# Tuning a nanobody against the putative acetyltransferase BSU40680

The target is the putative acetyltransferase BSU40680 from Bacillota: MNVKKITSEQDLHTAFEIRKAVFVEEQGCPISDEFDEFDTLHGDCQHILAYHQNVPVGTARVRIVGHTGKLERICILKSYRKFGLGKVIVDALERIVKEQGISAFKLHGQTQAAGFYEKLGYRTASEEFMLDGIPHVLMTKQDDSAL

The starting nanobody, numbered sequentially along its chain: QVQLVETGGGLVQPGGSLRLSCTASGFTISEALMNWVRQAPGKGLEWLSGIFGTPNFIYYADSVKGRFTISRDNAKNTLYLQMNSLQPDDTAVYFCAKKKYKSRRGRRSGGRFDYWGQGTQVTVSS

Backbone model:
């Protein structure tokens, strides 16, 4: 099993350490920006861990905003980015959203990662904007029709 | 309306200790990411520590790690900063702070805080 929904505080804190390593230590996001009120087990947000050979190496979260699943905080430890876990994570988040009857998805993707999301069916839907000094674009996907 | 009130500052000798308090109103402190920051004379703001979650998830700046301890009393809606081994370069106005939350948008804002107390002065001097 490569992906697990987080249901324990210990696993949630593991996810927080992965996010700190990637977003704060590697990418330079101020720690005061990284964590917010959605970082709880019992709120509006579902969190996941991704594993490589039984080691937790990636995480993400997803919440419903209106009628759209918003994918957030997608990251993988640097040494583990070559094992296809990015697609595994995105697919797992989309499945969580679809289980709730929703087939529209959005995310704020770092511009340098837009090609990855495009291969997964996302399209750029905004001009570039800066978050904590890193360029991003809104990206969206709709699964249930060609409309 | 959100209000934050810091107390507990004062004059202390080098090596001394102080405990700062921040009483919050207008929101539940256990549901927020709470922070301590300081501003030394002539300097910009320096983030010191943050606390959130249940159980507490806690971070410290390297400059205070091992000397300062953040905590909170959820029943009193109060945030604390225990400061030990104080030195003259810890002299500053100390603030508790939080960000405004709107559930529809992410909170990546370059480290900026939206709510502050009035601050409490800590002076470390012989």
């Amino acid at each position: 099993m490569n992906v697990k929904k987080i249901t324990s505080e210990q696993d949630l804190h593991t996810a927080f350490e992965i996010r700190k390593a990637v977003f704060v230590e590697e990418q330079g996001c101020p720690i005061s920006d990284e964590f917010d009120e959605f970082d709880t087990l019992h709120g509006d947000c579902q969190h996941i861990l991704a594993y490589h050979q039984n080691v937790p190496v990636g995480t993400a979260r997803v919440r419903i905003v209106g009628h759209t699943g918003k994918l957030e905080r997608i990251c993988i430890l640097k040494s583990y980015r070559k094992f296809g876990l990015g697609k595994v994570i995105v697919d797992a988040l989309e499945r969580i959203v679809k289980e709730q009857g929703i087939s529209a998805f959005k995310l704020h993707g770092q511009t340098q990662a837009a090609g990855f999301y495009e291969k997964l069916g996302y399209r750029t839907a905004s001009e570039e904007f800066m978050l904590d000094g890193i360029p991003h674009v809104l990206m969206t996907k709709q699964d249930d029709s060609a409309l | 309306q959100v209000q934050l009130v810091e107390t507990g500052g004062g004059l202390v000798q080098p090596g001394g200790s102080l405990r700062l308090s921040c009483t919050a109103s207008g929101f539940t402190i256990s549901e927020a990411l709470m922070n301590w920051v300081r501003q030394a004379p002539g300097k910009g703001l320096e983030w010191l520590s943050g606390i959130f979650g249940t159980p507490n998830f806690i971070y410290y700046a390297d400059s205070v790690k091992g000397r300062f301890t953040i905590s909170r009393d959820n029943a009193k809606n109060t945030l604390y900063l225990q400061m030990n081994s104080l030195q003259p370069d810890d002299t500053a106005v100390y603030f508790c702070a939080k960000k405004k939350y709107k559930s529809r948008r992410g909170r990546r804002s370059g480290g900026r805080f939206d709510y502050w107390g009035q601050g409490t002065q800590v002076t470390v001097s012989s």

Every structure and every effect on binding described here is computed rather than measured.

## Round 1: N35H+F52E

Would you expect N35H+F52E to destabilise the complex? Yes, it is predicted to be far less stable.

In the starting binder, N35 in CDR1 only grazes target S32, while F52 in CDR2 rests against target F16 and F35. The mutant has no reliable pose. A carboxylate probably suits those aromatic rings poorly, though either mutation could be responsible. Neither is kept.

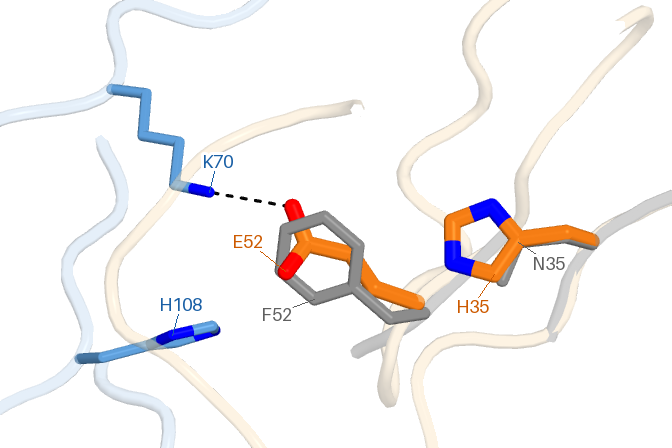
F52E and N35H near target K70 and H108, with the old binder laid onto the new pose, old side chains gray, new ones orange and target residues blue. Only one of the repeated predictions is pictured each time, with dashes for its possible hydrogen bonds; the description keeps to bonds found in a majority of the models.

## Round 2: F52A

Is F52A favourable or unfavourable for binding? It is predicted to be strongly unfavourable.

Alanine removes the ring that meets target F16 and F35, and the binder can no longer be placed with confidence. A methyl group is probably too small to fill the space. The starting design stays.

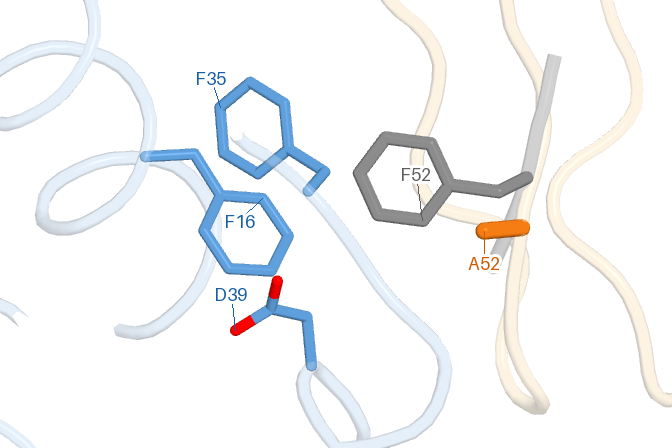
F52A with target F16, F35 and D39.

## Round 3: F52Q

Does the F52Q variant bind more tightly or more loosely than the best design so far? Far more loosely, by prediction.

Again, no dependable pose emerges. Glutamine offers more bulk than alanine without a charge, but its polar amide seems a poor substitute for a ring against target F16 and F35. The binder keeps F52.

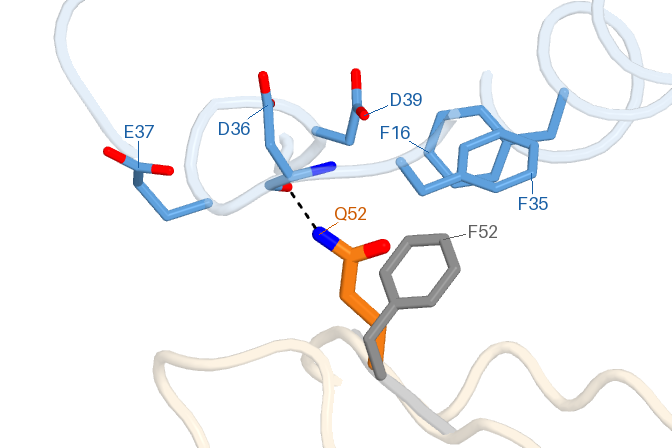
F52Q with target F16, F35, D36, E37 and D39.

## Round 4: Y101R

Is Y101R predicted to strengthen or weaken binding? It is predicted to strengthen it greatly.

In CDR3, Y101 lies against target E37 and F38, whereas arginine keeps only the E37 contact. Binder K99 gains a hydrogen bond to the backbone of target F35 and loses its salt bridge to target D33. Binder Y59 leaves target K20, and binder F113 leaves target S32.

A positive side chain plausibly suits this acidic target loop, which carries D36, E37 and D39, although R101 forms no modelled salt bridge. This variant becomes the best design so far.

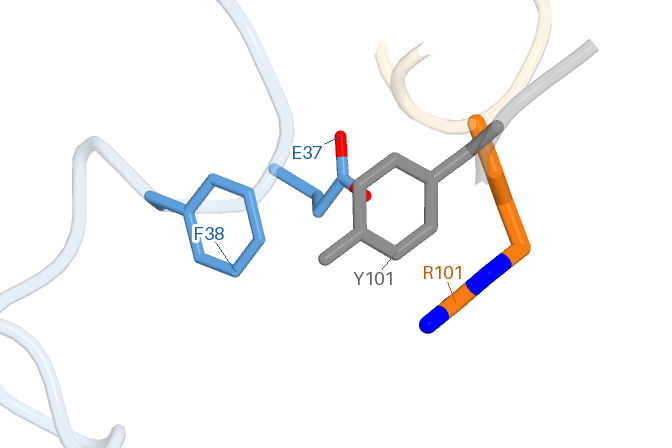
Y101R with target E37 and F38.

## Round 5: G53P+K102R

If we make G53P+K102R, do we lose affinity? Yes, predicted affinity falls sharply.

G53 in CDR2 has no lasting target contact, while K102 in CDR3 makes a backbone hydrogen bond to target E37. The mutant finds no convincing pose. Arginine preserves the charge, so the rigid proline is the likelier culprit, but this round cannot separate them. Both are dropped.

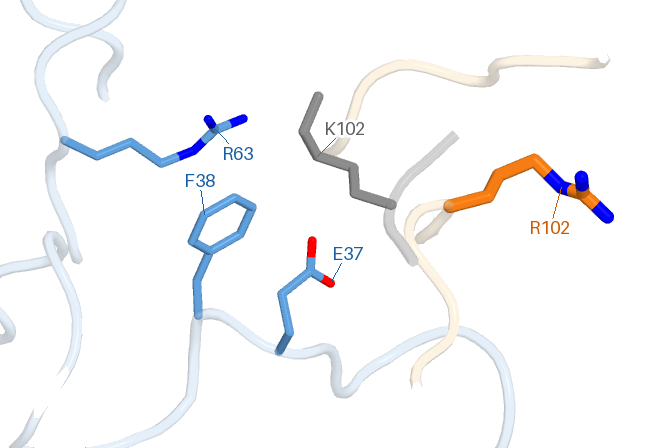
K102R with target E37, F38 and R63.

## Round 6: T54D+F57Y

Would you expect T54D+F57Y to destabilise the complex? No, the complex is predicted to be more stable.

Both positions lie in CDR2. Residue 54 only brushes target E9, before and after. Tyrosine at 57 keeps phenylalanine's contacts with target H13, F16 and F35, and adds packing and a hydrogen bond with target E17. Its hydroxyl offers a plausible explanation, though T54D may contribute. Both mutations join Y101R in the best design so far.

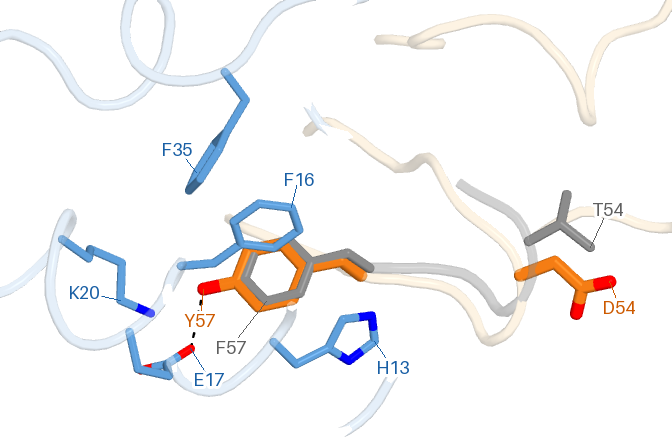
F57Y and T54D with target H13, F16, E17, K20 and F35.

## Round 7: G53P+D54S

Is G53P+D54S favourable or unfavourable for binding? The prediction is strongly unfavourable.

Binder position 53 still makes no steady contact, while position 54 trades its light touch on target E9 for a backbone hydrogen bond to target T40. The binder moves, bringing its P55 against target L12, H13 and F16, and its K99 loses the hydrogen bond to target F35. The new contacts apparently do not make up for the displacement. Neither mutation is kept.

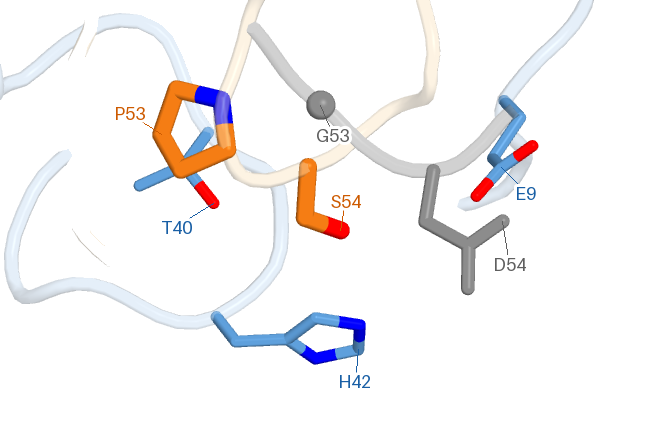
D54S and G53P with target E9, T40 and H42.

## Round 8: P55K+R107L

Does P55K+R107L bind more tightly or more loosely than the best design so far? It is predicted to bind much more loosely.

In CDR2, lysine at 55 still meets target E9 but lacks proline's backbone hydrogen bond to target H13. In CDR3, leucine at 107 keeps arginine's contact with target L131 and adds F129.

The pose changes: binder Y57 hydrogen-bonds to target E9 instead of E17, and binder L33 and F52 lose target D36 and D39, respectively. This rearrangement may outweigh the added hydrophobic contact, but neither mutation can be blamed alone. Both are discarded.

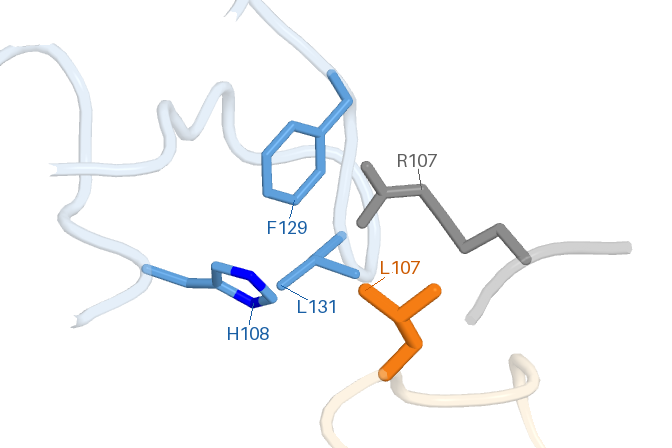
R107L with target H108, F129 and L131, the old binder laid onto the new pose.

## Round 9: L33P

Is L33P predicted to strengthen or weaken binding? It is predicted to weaken it greatly.

L33 in CDR1 touches target F35 and D36, while proline reaches only D36. As the binder shifts, its K99 regains the salt bridge to target D33 but loses its hydrogen bonds to the backbone of target S32 and F35. Binder R112 loses its own salt bridge to target D33. Proline may both shorten the reach and distort the backbone, so L33 stays.

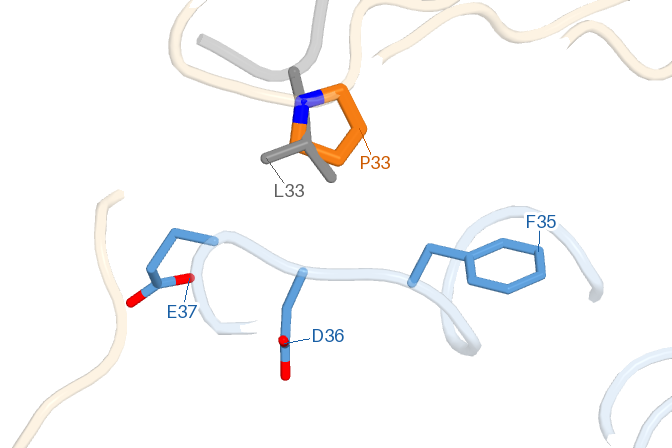
L33P with target F35, D36 and E37.

## Round 10: G53P

If we make G53P alone, do we lose affinity? Yes, computed affinity drops steeply.

Although this CDR2 glycine has no persistent target contact, replacing it leaves no reliable pose. Proline probably forbids a backbone shape needed to position the neighbouring F52. That could suffice to explain rounds 5 and 7, without showing that the partner mutations are harmless. G53 stays.

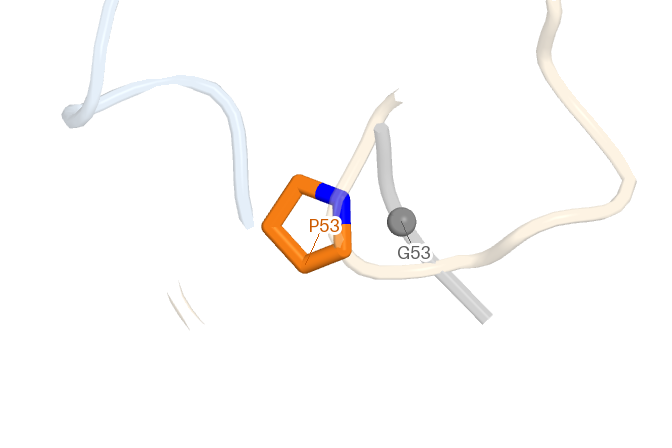
G53P, with no target residue close enough to be drawn.

## Round 11: K102G

Would you expect K102G to destabilise the complex? Yes, the predicted destabilisation is large.

Glycine preserves this CDR3 position's backbone hydrogen bond to target E37 and removes a positive charge near target R63. Elsewhere, binder D54 gains contacts with target T40 and H42, while binder Y57 stops packing against target E17. These changes do not readily explain so large a loss. Glycine may loosen the loop, or lysine's charge may help near the acidic surface. K102 stays.

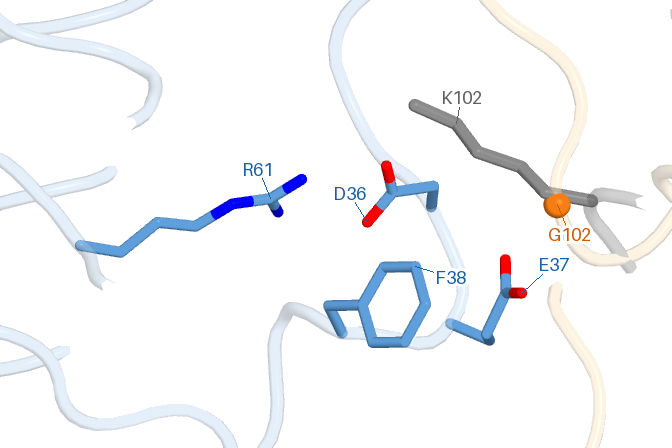
K102G with target D36, E37, F38 and R61.

## Round 12: Y57F

Is Y57F favourable or unfavourable for binding? It is computed to be highly unfavourable.

Without its hydroxyl, this CDR2 ring keeps target H13 and F16 but loses F35 and E17, including the hydrogen bond. The binder repositions, its F52 leaving target F16 and D39 and its K99 releasing the backbone of target F35. Because binder D54 remains, this round isolates the hydroxyl's value in this design, probably as an anchor for the pose. Y57 is retained.

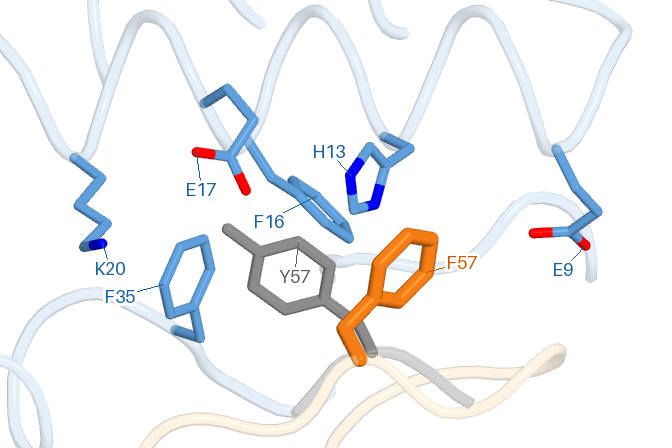
Y57F with target E9, H13, F16, E17, K20 and F35.

## Round 13: K102D

Does K102D bind more tightly or more loosely than the best design so far? Much more loosely, according to the prediction.

Reversing the charge might seem to suit nearby target R63, yet aspartate loses the backbone hydrogen bond to target E37 and merely skims target D36. The pose moves, and binder Y57 no longer packs against target E17. Together with K102G, this suggests that the target's acidic loop matters more than repulsion from R63. Lysine stays.

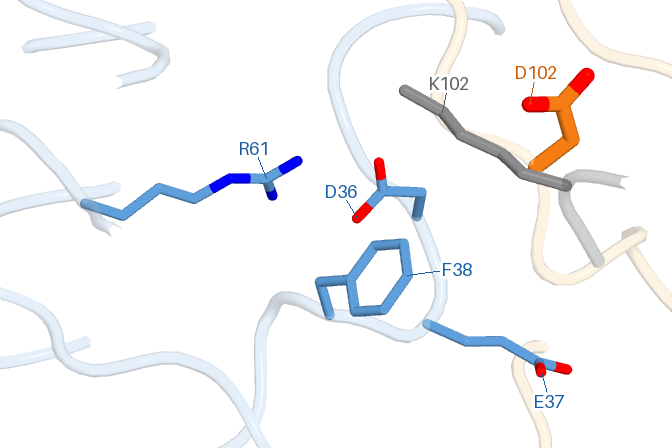
K102D with target D36, E37, F38 and R61.

## Round 14: G53P+K102R

With T54D+F57Y now present, is G53P+K102R predicted to strengthen or weaken binding? It is predicted to weaken it severely.

Beforehand, binder G53 has no steady partner and binder K102 makes its backbone hydrogen bond to target E37. Afterwards, no pose is trustworthy. G53P alone has the same effect, so we learn little about arginine at 102. The pair is dropped.

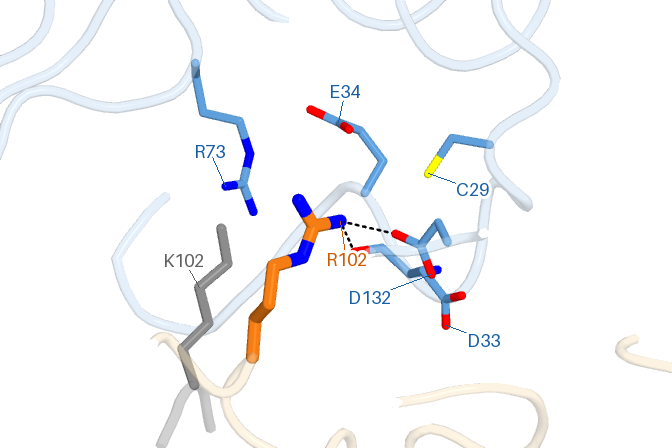
K102R with target C29, D33, E34, R73 and D132, the old binder laid onto the new pose.

## Round 15: Y57V

If we make Y57V, do we lose affinity? Yes, a large loss is predicted.

Valine keeps only target F16, giving up H13, E17 and F35. In the altered pose, binder Y59 takes over the hydrogen bond to target E17, but binder F52 loses target F16 and D39, and binder K99 loses its bond to target F35. Reaching E17 from another position seems no substitute for tyrosine at 57, which stays.

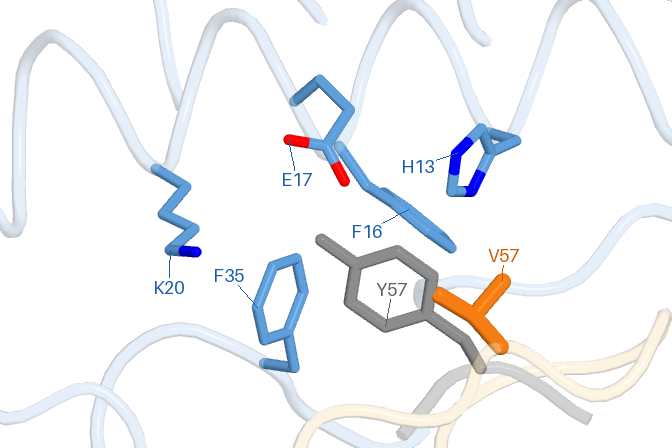
Y57V with target H13, F16, E17, K20 and F35.

## Round 16: G53P+G106R

Would you expect G53P+G106R to destabilise the complex? Yes, it is predicted to be much less stable.

Neither G53 in CDR2 nor G106 in CDR3 holds a steady target contact, yet the mutant cannot be placed reliably. G53P is enough to account for this, leaving the effect of G106R unknown. Neither is carried forward.

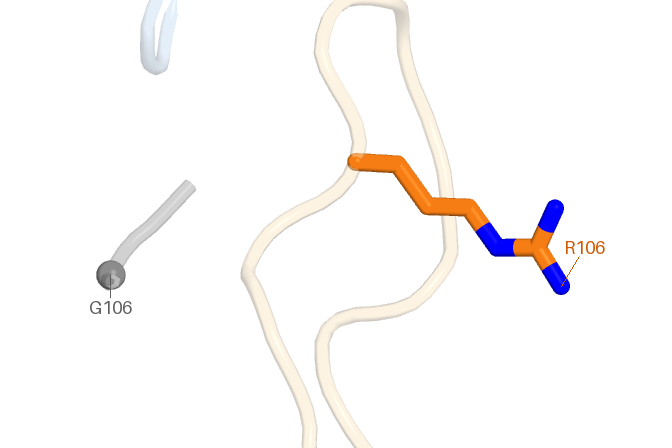
G106R, with the old binder laid onto the new pose and no target residue close enough to be drawn.

## What this target wants from a binder

The best design overall is T54D+F57Y+Y101R, with a confidently modelled interface and far stronger predicted binding than the start: QVQLVETGGGLVQPGGSLRLSCTASGFTISEALMNWVRQAPGKGLEWLSGIFGDPNYIYYADSVKGRFTISRDNAKNTLYLQMNSLQPDDTAVYFCAKKKRKSRRGRRSGGRFDYWGQGTQVTVSS

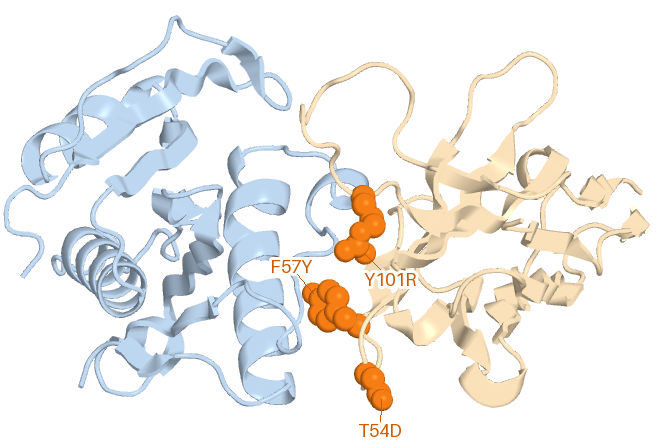
The final complex, with the target pale blue, the binder pale orange and the side chains that differ from the start as orange spheres.

The predictions favour aromatic and hydrophobic side chains around target F16 and F35. Binder position 52 does best with phenylalanine among the residues tried, position 57 with a tyrosine whose hydroxyl reaches target E17, and position 33 with leucine rather than proline. Binder W47 and Y59 cover target I31, though no round tests them.

Along the target's acidic stretch from D33 to D39, the predictions favour a positively charged CDR3, with arginine at 101 and lysine at 102. In the model, binder K99 also holds the backbone of target S32 and F35, and binder R112 forms a salt bridge with target D33.

They argue against small or polar replacements at binder position 52, loss of the hydroxyl or ring at 57, proline at 33 or 53, and glycine or aspartate at 102. New contacts that come with a displaced pose deserve caution too, since every such variant here is predicted to bind far more weakly.